# A nanobody against a hemerythrin-like domain

This site on a hemerythrin-like domain-containing protein from Nitrospirota is mostly helical and rich in acidic side chains, with an arginine, histidines and a few nonpolar residues among them. A binder has to cover the nonpolar patches without burying charges that have no partner.

Every structure and change in binding described here comes from a predictive model, with nothing measured in the lab.

Target sequence: MKTKRSSRPSFTEQDTLVTPTTPMLEQHFEEILEAVEEIHNLSAALRVIPLDDKNRDEYEGRLYAALTHLDHHVKPAIKEWDRVVDRMPED

Starting nanobody: EVQLVESGGGLVQPGGSLTLSCAASGFTIDTETMAWYRQAPGKKRELVAYIFSDGFTDYMKSVKGRFTISRDNAKNSVYLQMNSLRAEDTAVYYCAAWTHYSPDYYWGQGTLVTVSS

Computed backbone of the complex, before any changes:
Amino acid sequence: MKTKRSSRPSFTEQDTLVTPTTPMLEQHFEEILEAVEEIHNLSAALRVIPLDDKNRDEYEGRLYAALTHLDHHVKPAIKEWDRVVDRMPED
Amino acid sequence: EVQLVESGGGLVQPGGSLTLSCAASGFTIDTETMAWYRQAPGKKRELVAYIFSDGFTDYMKSVKGRFTISRDNAKNSVYLQMNSLRAEDTAVYYCAAWTHYSPDYYWGQGTLVTVSS
Repeated sequence: MKTKRSSRPSFTEQDTLVTPTTPMLEQHFEEILEAVEEIHNLSAALRVIPLDDKNRDEYEGRLYAALTHLDHHVKPAIKEWDRVVDRMPED
Repeated sequence: EVQLVESGGGLVQPGGSLTLSCAASGFTIDTETMAWYRQAPGKKRELVAYIFSDGFTDYMKSVKGRFTISRDNAKNSVYLQMNSLRAEDTAVYYCAAWTHYSPDYYWGQGTLVTVSS
């Protein structure tokens, strides 16, 4: 089982999903991936604990916070992606 | 060995301001999400504000615009600036560090804020 704490954060062009990329776009992806993993793990926990478990309110609050963190990075990531693509016009 | 210690609570009049502090020891907060919770008498503890390691913050609706959470990784500390305080803000305030993937936390012992004329 792999932990989500596997490292990385260094920007290099060989480690990216898109080319060209930027440090800003890379940071957005790193934060998005972290938020998605948190949502996945919290959702999995909520599916198996009883509806009256004392931890449900805490897990639900953290799930909501992970959603707000994801939302914070998604639109800026798309905006930065579009800016990078604009340097390669279709015409 | 891991501790979170809150301070700065006290008695304040409506409309007043207070700064809560949370000092962490036994771990560094650099990569952790930090949060403030509060619990009023007879009520469930509720999440007030949170700050992610990248600096992103959000707040419960009733405090948005009045409270500001911040972090100082160099001092291993988190703060809650509370302005325009109201009687309904009266509660014990707790600092917490969230562990990823679980509800296990580091918690402080709390600091009491009383808003009363």

Numbering is sequential along each chain and follows no antibody scheme. All substitutions are in the binder, and each mutant is made from and compared with the working design, the best one so far.

## The CDR2 and CDR3 contact patches

With F to M at position 56 and D to P at position 58, both in CDR2, predicted binding is much weaker. F56 lies against target T68, H69 and H72, while D58 only grazes T68. The model cannot place the mutant reliably. Loss of the ring or backbone strain from proline could be responsible.

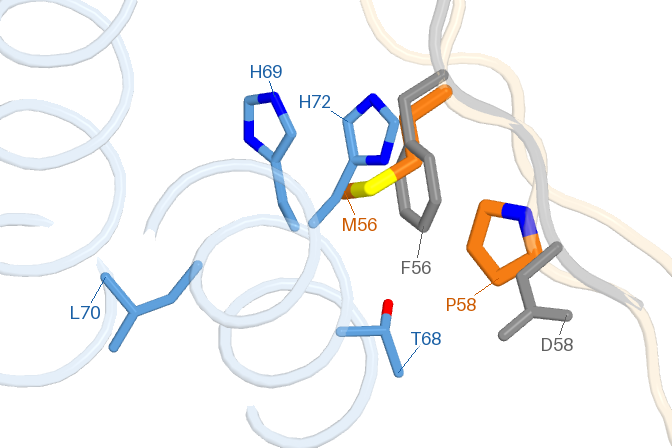
F to M at 56 and D to P at 58, overlaid on the earlier pose near target T68, H69 and H72, with old side chains gray, new ones orange and target residues blue. Dashes in these pictures mark polar contacts in a single prediction; some don't hold up in repeat predictions, and the text doesn't count them.

Y to S at position 101 and P to V at position 103, in CDR3, are together expected to help. Serine hydrogen-bonds to target E37, where tyrosine only rested against it. Valine keeps proline's contact with target Y59, reaches N41, L42 and A45, and adds a backbone hydrogen bond to R62. Either substitution could supply the gain, and this mutant becomes the working design.

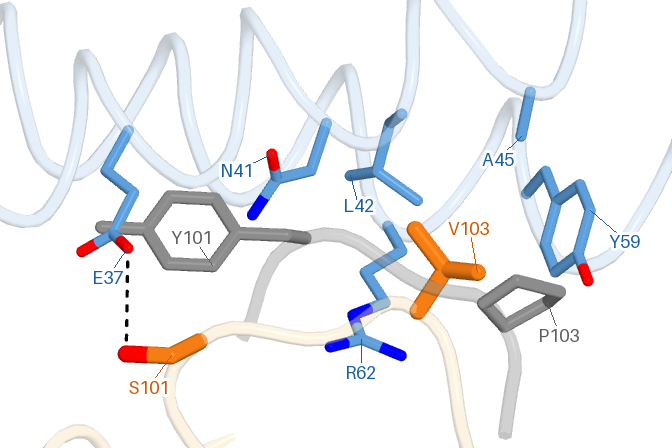
Y to S at 101 and P to V at 103 near target E37, N41, L42, A45, Y59 and R62, with the old binder overlaid on the new pose.

The mutant with S to K at position 53 and F to L at position 56 is less likely to bind, by the model. S53 scarcely reaches target E31, whereas lysine forms salt bridges with E30, E31 and E34. Leucine keeps target H69 and H72 but loses T68, and binder D54 and T99 each lose a hydrogen bond. The new charge pairs apparently do not offset these losses.

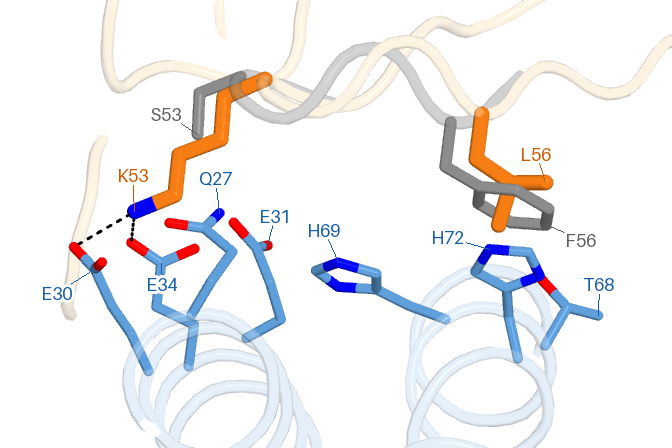
S to K at 53 and F to L at 56, with target E30, E31, E34, T68, H69 and H72.

On its own, F to T at position 52 is expected to hurt badly. This CDR2 ring covers target A65 and H69, and with threonine no dependable pose emerges. A short polar side chain probably cannot fill that space.

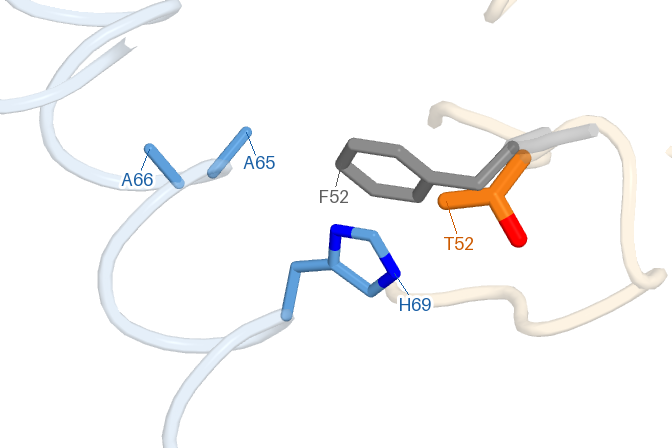
F to T at 52, beside target A65, A66 and H69.

V to W at position 103 with D to W at position 104 greatly weakens predicted binding. Both original residues make backbone hydrogen bonds to target R62, and valine fits against the patch around L42. The mutant's pose is uncertain, but two bulky indoles may crowd this part of CDR3.

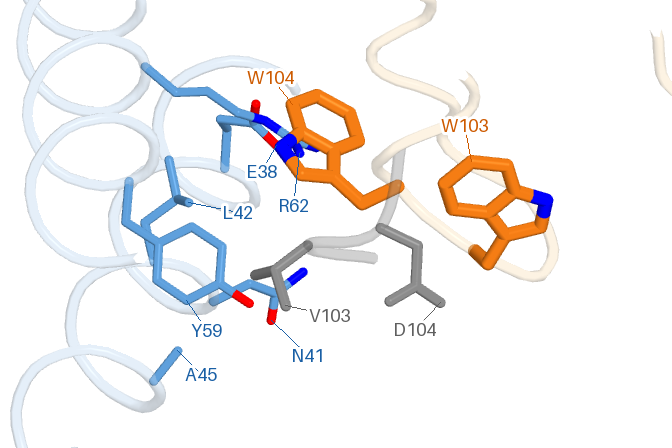
V to W at 103 and D to W at 104, overlaid on the earlier pose near target N41, L42, Y59 and R62.

F to L at position 52 makes the nanobody much less likely to bind, by the model. No reliable arrangement replaces the ring's contacts with target A65 and H69. Since leucine is also nonpolar, the flat aromatic shape seems to matter.

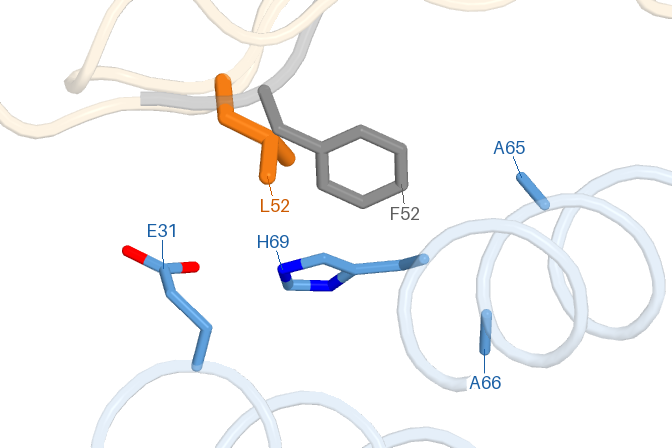
F to L at 52, with target E31, A65, A66 and H69.

## Around target R62 and the histidine-bearing helix

Predicted binding is far weaker with F to L at position 56 and Y to W at position 105. Leucine lies against target H72 and H73, giving up T68 and H69. In CDR3, tryptophan touches target E58, Y59 and R62 but lacks tyrosine's hydrogen bond to the E58 backbone. Binder D54 and S101 also lose hydrogen bonds, and the cost cannot be assigned to one substitution.

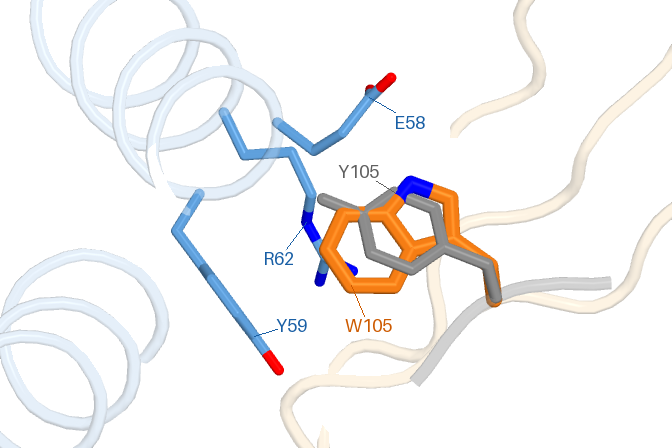
Y to W at 105, with target E58, Y59 and R62.

Y to W at position 50 plus S to D at position 102 is expected to hurt. In CDR2, tryptophan preserves the contact with target A65 and the hydrogen bond to T68, and adds Y64. Aspartate loses serine's backbone hydrogen bond to target R62, and its neighbours lose contacts with target E37 and A45. An extra negative charge may unsettle CDR3 on this acidic surface.

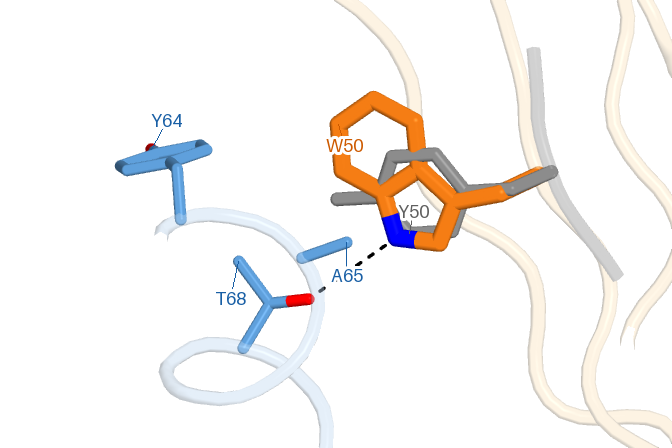
Y to W at 50, with target Y64, A65 and T68.

Combining F to L at position 56 with Y to E at position 105 leaves the mutant far less likely to bind, by the model. It has no trustworthy pose. Rings are removed from both loops, and glutamate would sit near target E58, where repulsion is plausible.

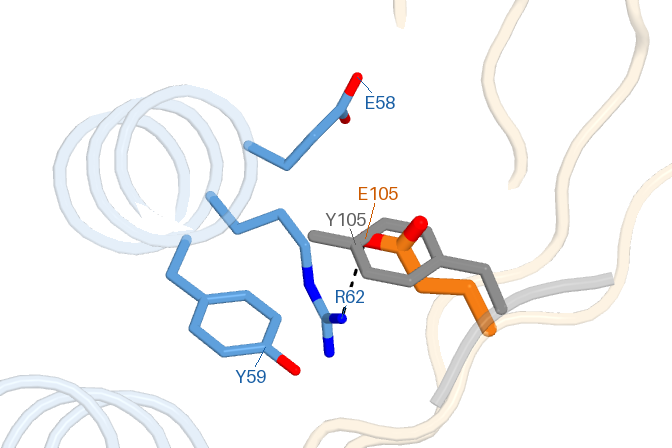
Y to E at 105, beside target E58, Y59 and R62.

D to Y at position 58 and H to N at position 100 give much weaker predicted binding. Binder D58 only brushes target T68, but H100 in CDR3 rests on target E34 and hydrogen-bonds to it. Losing that pairing may matter, though the mutant's placement is too uncertain to tell.

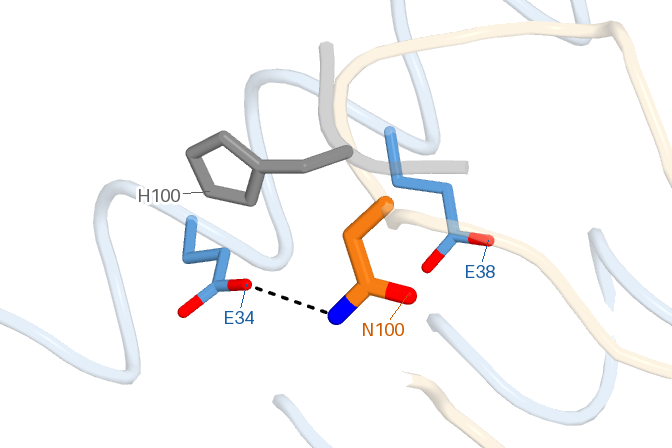
H to N at 100, with target E34 and E38.

The single substitution V to D at position 103 is expected to hurt severely. Valine sits among target N41, L42, A45 and Y59, and the model finds no convincing pose with aspartate. Burying a carboxylate in this largely nonpolar patch is probably too costly.

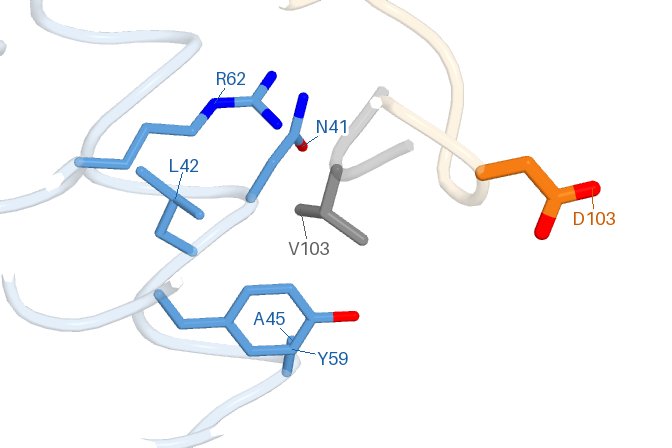
V to D at 103, overlaid on the earlier pose near target N41, L42, A45, Y59 and R62.

With T to D at position 99 and S to W at position 102, predicted binding is weaker. Position 99 keeps its backbone hydrogen bond to target R62, while position 102 trades its own for contacts with N41, L42 and A45. The pose shifts and binder V103 loses target N41 and L42, suggesting that tryptophan competes with valine for the same surface.

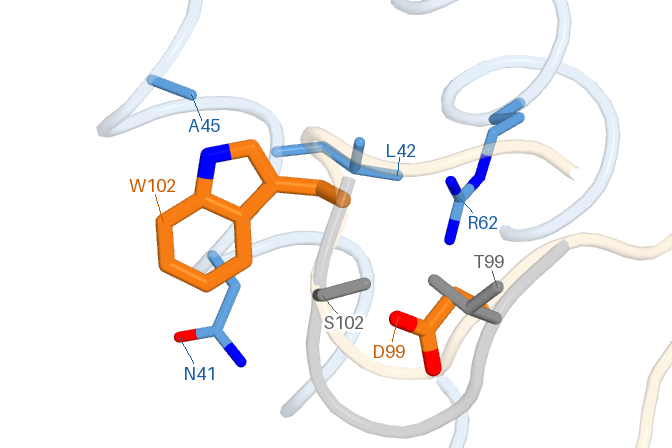
T to D at 99 and S to W at 102 near target N41, L42, A45 and R62, with the old binder overlaid on the new pose.

A mutant carrying D to G at position 54 and Y to R at position 105 is much less likely to bind, by the model. D54 in CDR2 hydrogen-bonds to target H69 and H73 despite the like charge of nearby E31. Glycine has no side chain for those bonds, and arginine might repel target R62, but no reliable pose is available to check either explanation.

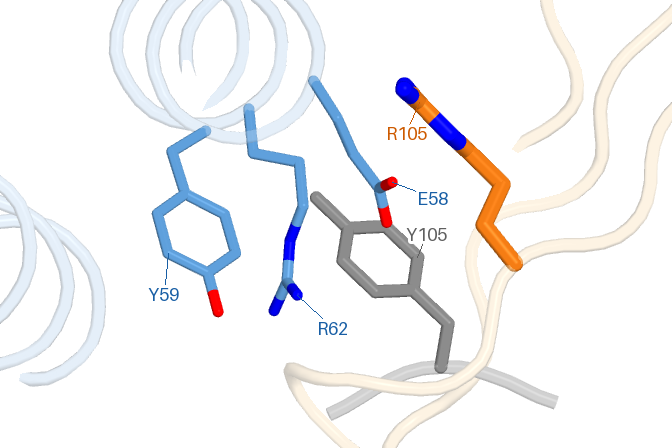
Y to R at 105, with target E58, Y59 and R62.

## The aromatic side chains facing target E38, R62 and A65

F to Y at position 52 weakens predicted binding. Tyrosine stays on target H69 and gains a hydrogen bond to E38, but leaves A65, and binder S101 loses its bond to target E37. The penalty is smaller than with threonine or leucine, consistent with a site that prefers a ring without a hydroxyl.

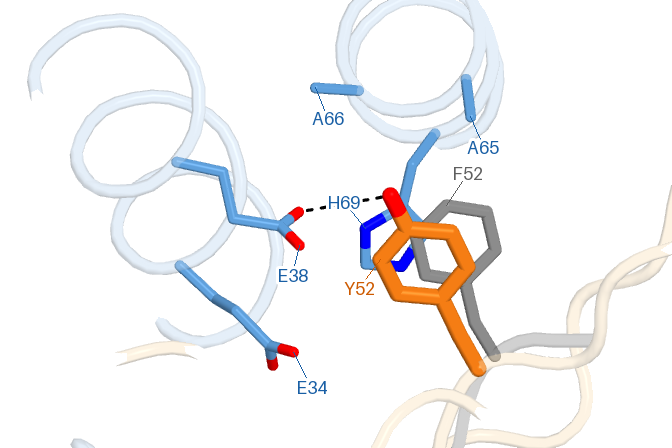
F to Y at 52, with target E38, A65 and H69.

E to Y at position 32 with Y to F at position 105 strengthens predicted binding. Position 32, in CDR1, makes no lasting target contact before or after. Phenylalanine gives up the hydrogen bond to the target E58 backbone and lies against E58, Y59 and R62, while binder Y37 now bonds to that backbone. This rearrangement or the removal of a negative charge could explain the gain. Both substitutions enter the working design.

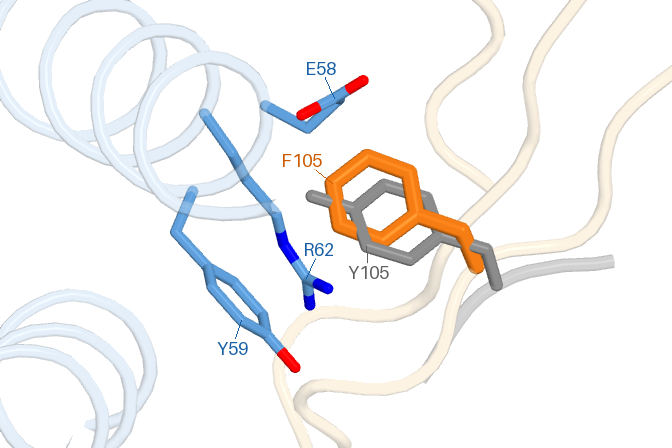
Y to F at 105, beside target E58, Y59 and R62.

W to Q at position 98 is expected to hurt greatly. This CDR3 indole lies against target R62 and hydrogen-bonds to E38, and without it the model settles on no clear pose. Glutamine can also donate a hydrogen bond, but probably cannot replace the broad ring against the arginine.

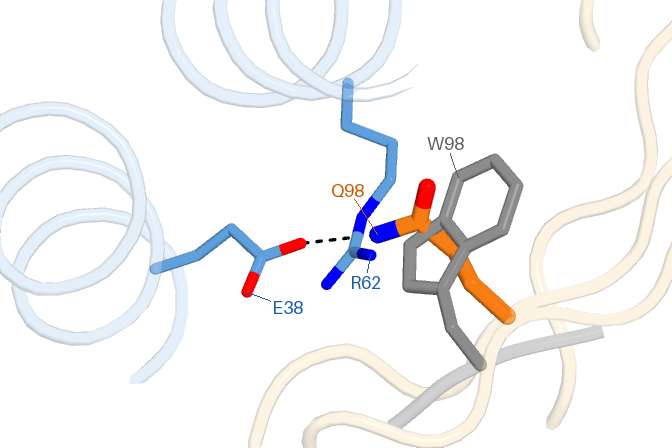
W to Q at 98, with target E38 and R62.

F to A at position 105 makes the nanobody more likely to bind, by the model. Alanine only skims target E58 and R62, where phenylalanine covered both and Y59. In the binder framework, Y37 gains a hydrogen bond to the target R62 backbone, and R45 trades its contacts with target E58 for contacts with D57. A small side chain may let the framework seat better. The substitution is kept.

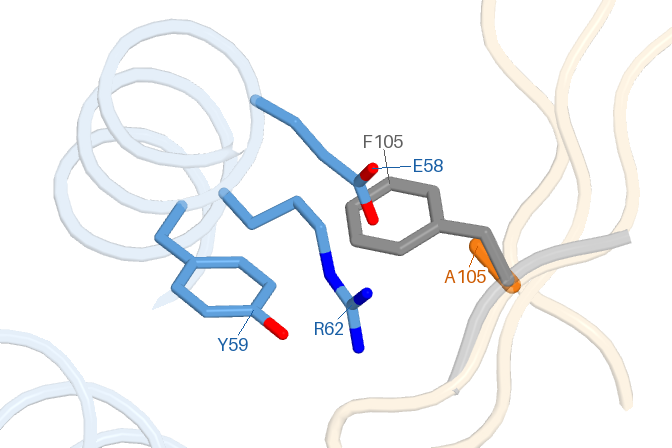
F to A at 105, with target E58, Y59 and R62.

## The whole interface

The best design carries E to Y at position 32, Y to S at position 101, P to V at position 103 and Y to A at position 105. Its predicted binding is much stronger than that of the starting nanobody, and its interface is modelled with confidence.

Final nanobody: EVQLVESGGGLVQPGGSLTLSCAASGFTIDTYTMAWYRQAPGKKRELVAYIFSDGFTDYMKSVKGRFTISRDNAKNSVYLQMNSLRAEDTAVYYCAAWTHSSVDAYWGQGTLVTVSS

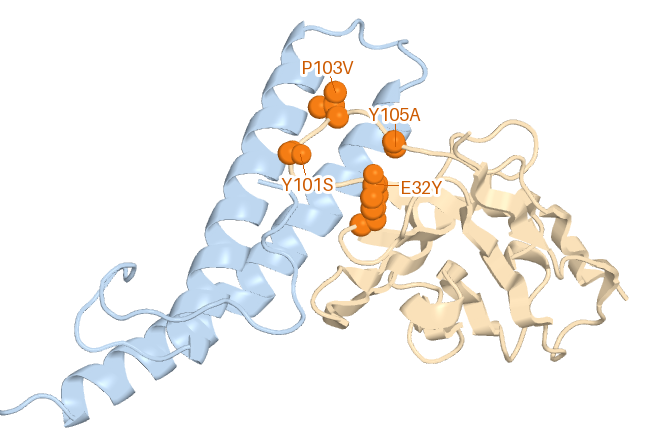
The final complex, with the target pale blue, the binder pale orange and side chains that differ from the start as orange spheres.

The predictions most clearly favor three binder side chains: phenylalanine at 52 over target A65 and H69, tryptophan at 98 against target R62 and E38, and a compact nonpolar residue such as valine at 103, by target N41 and Y59. At position 105 they prefer alanine to phenylalanine, with framework Y37, R45 and W107 engaging the area around target D57 and E58.

On less direct evidence from paired substitutions, they favor keeping the binder's rings at 50 and 56, D54 by the target histidines, H100 by target E34, and serine at 102 with its backbone bond to target R62. They argue against a negative charge at 103, bulky residues across 102 to 104, and trading existing contacts for extra salt bridges.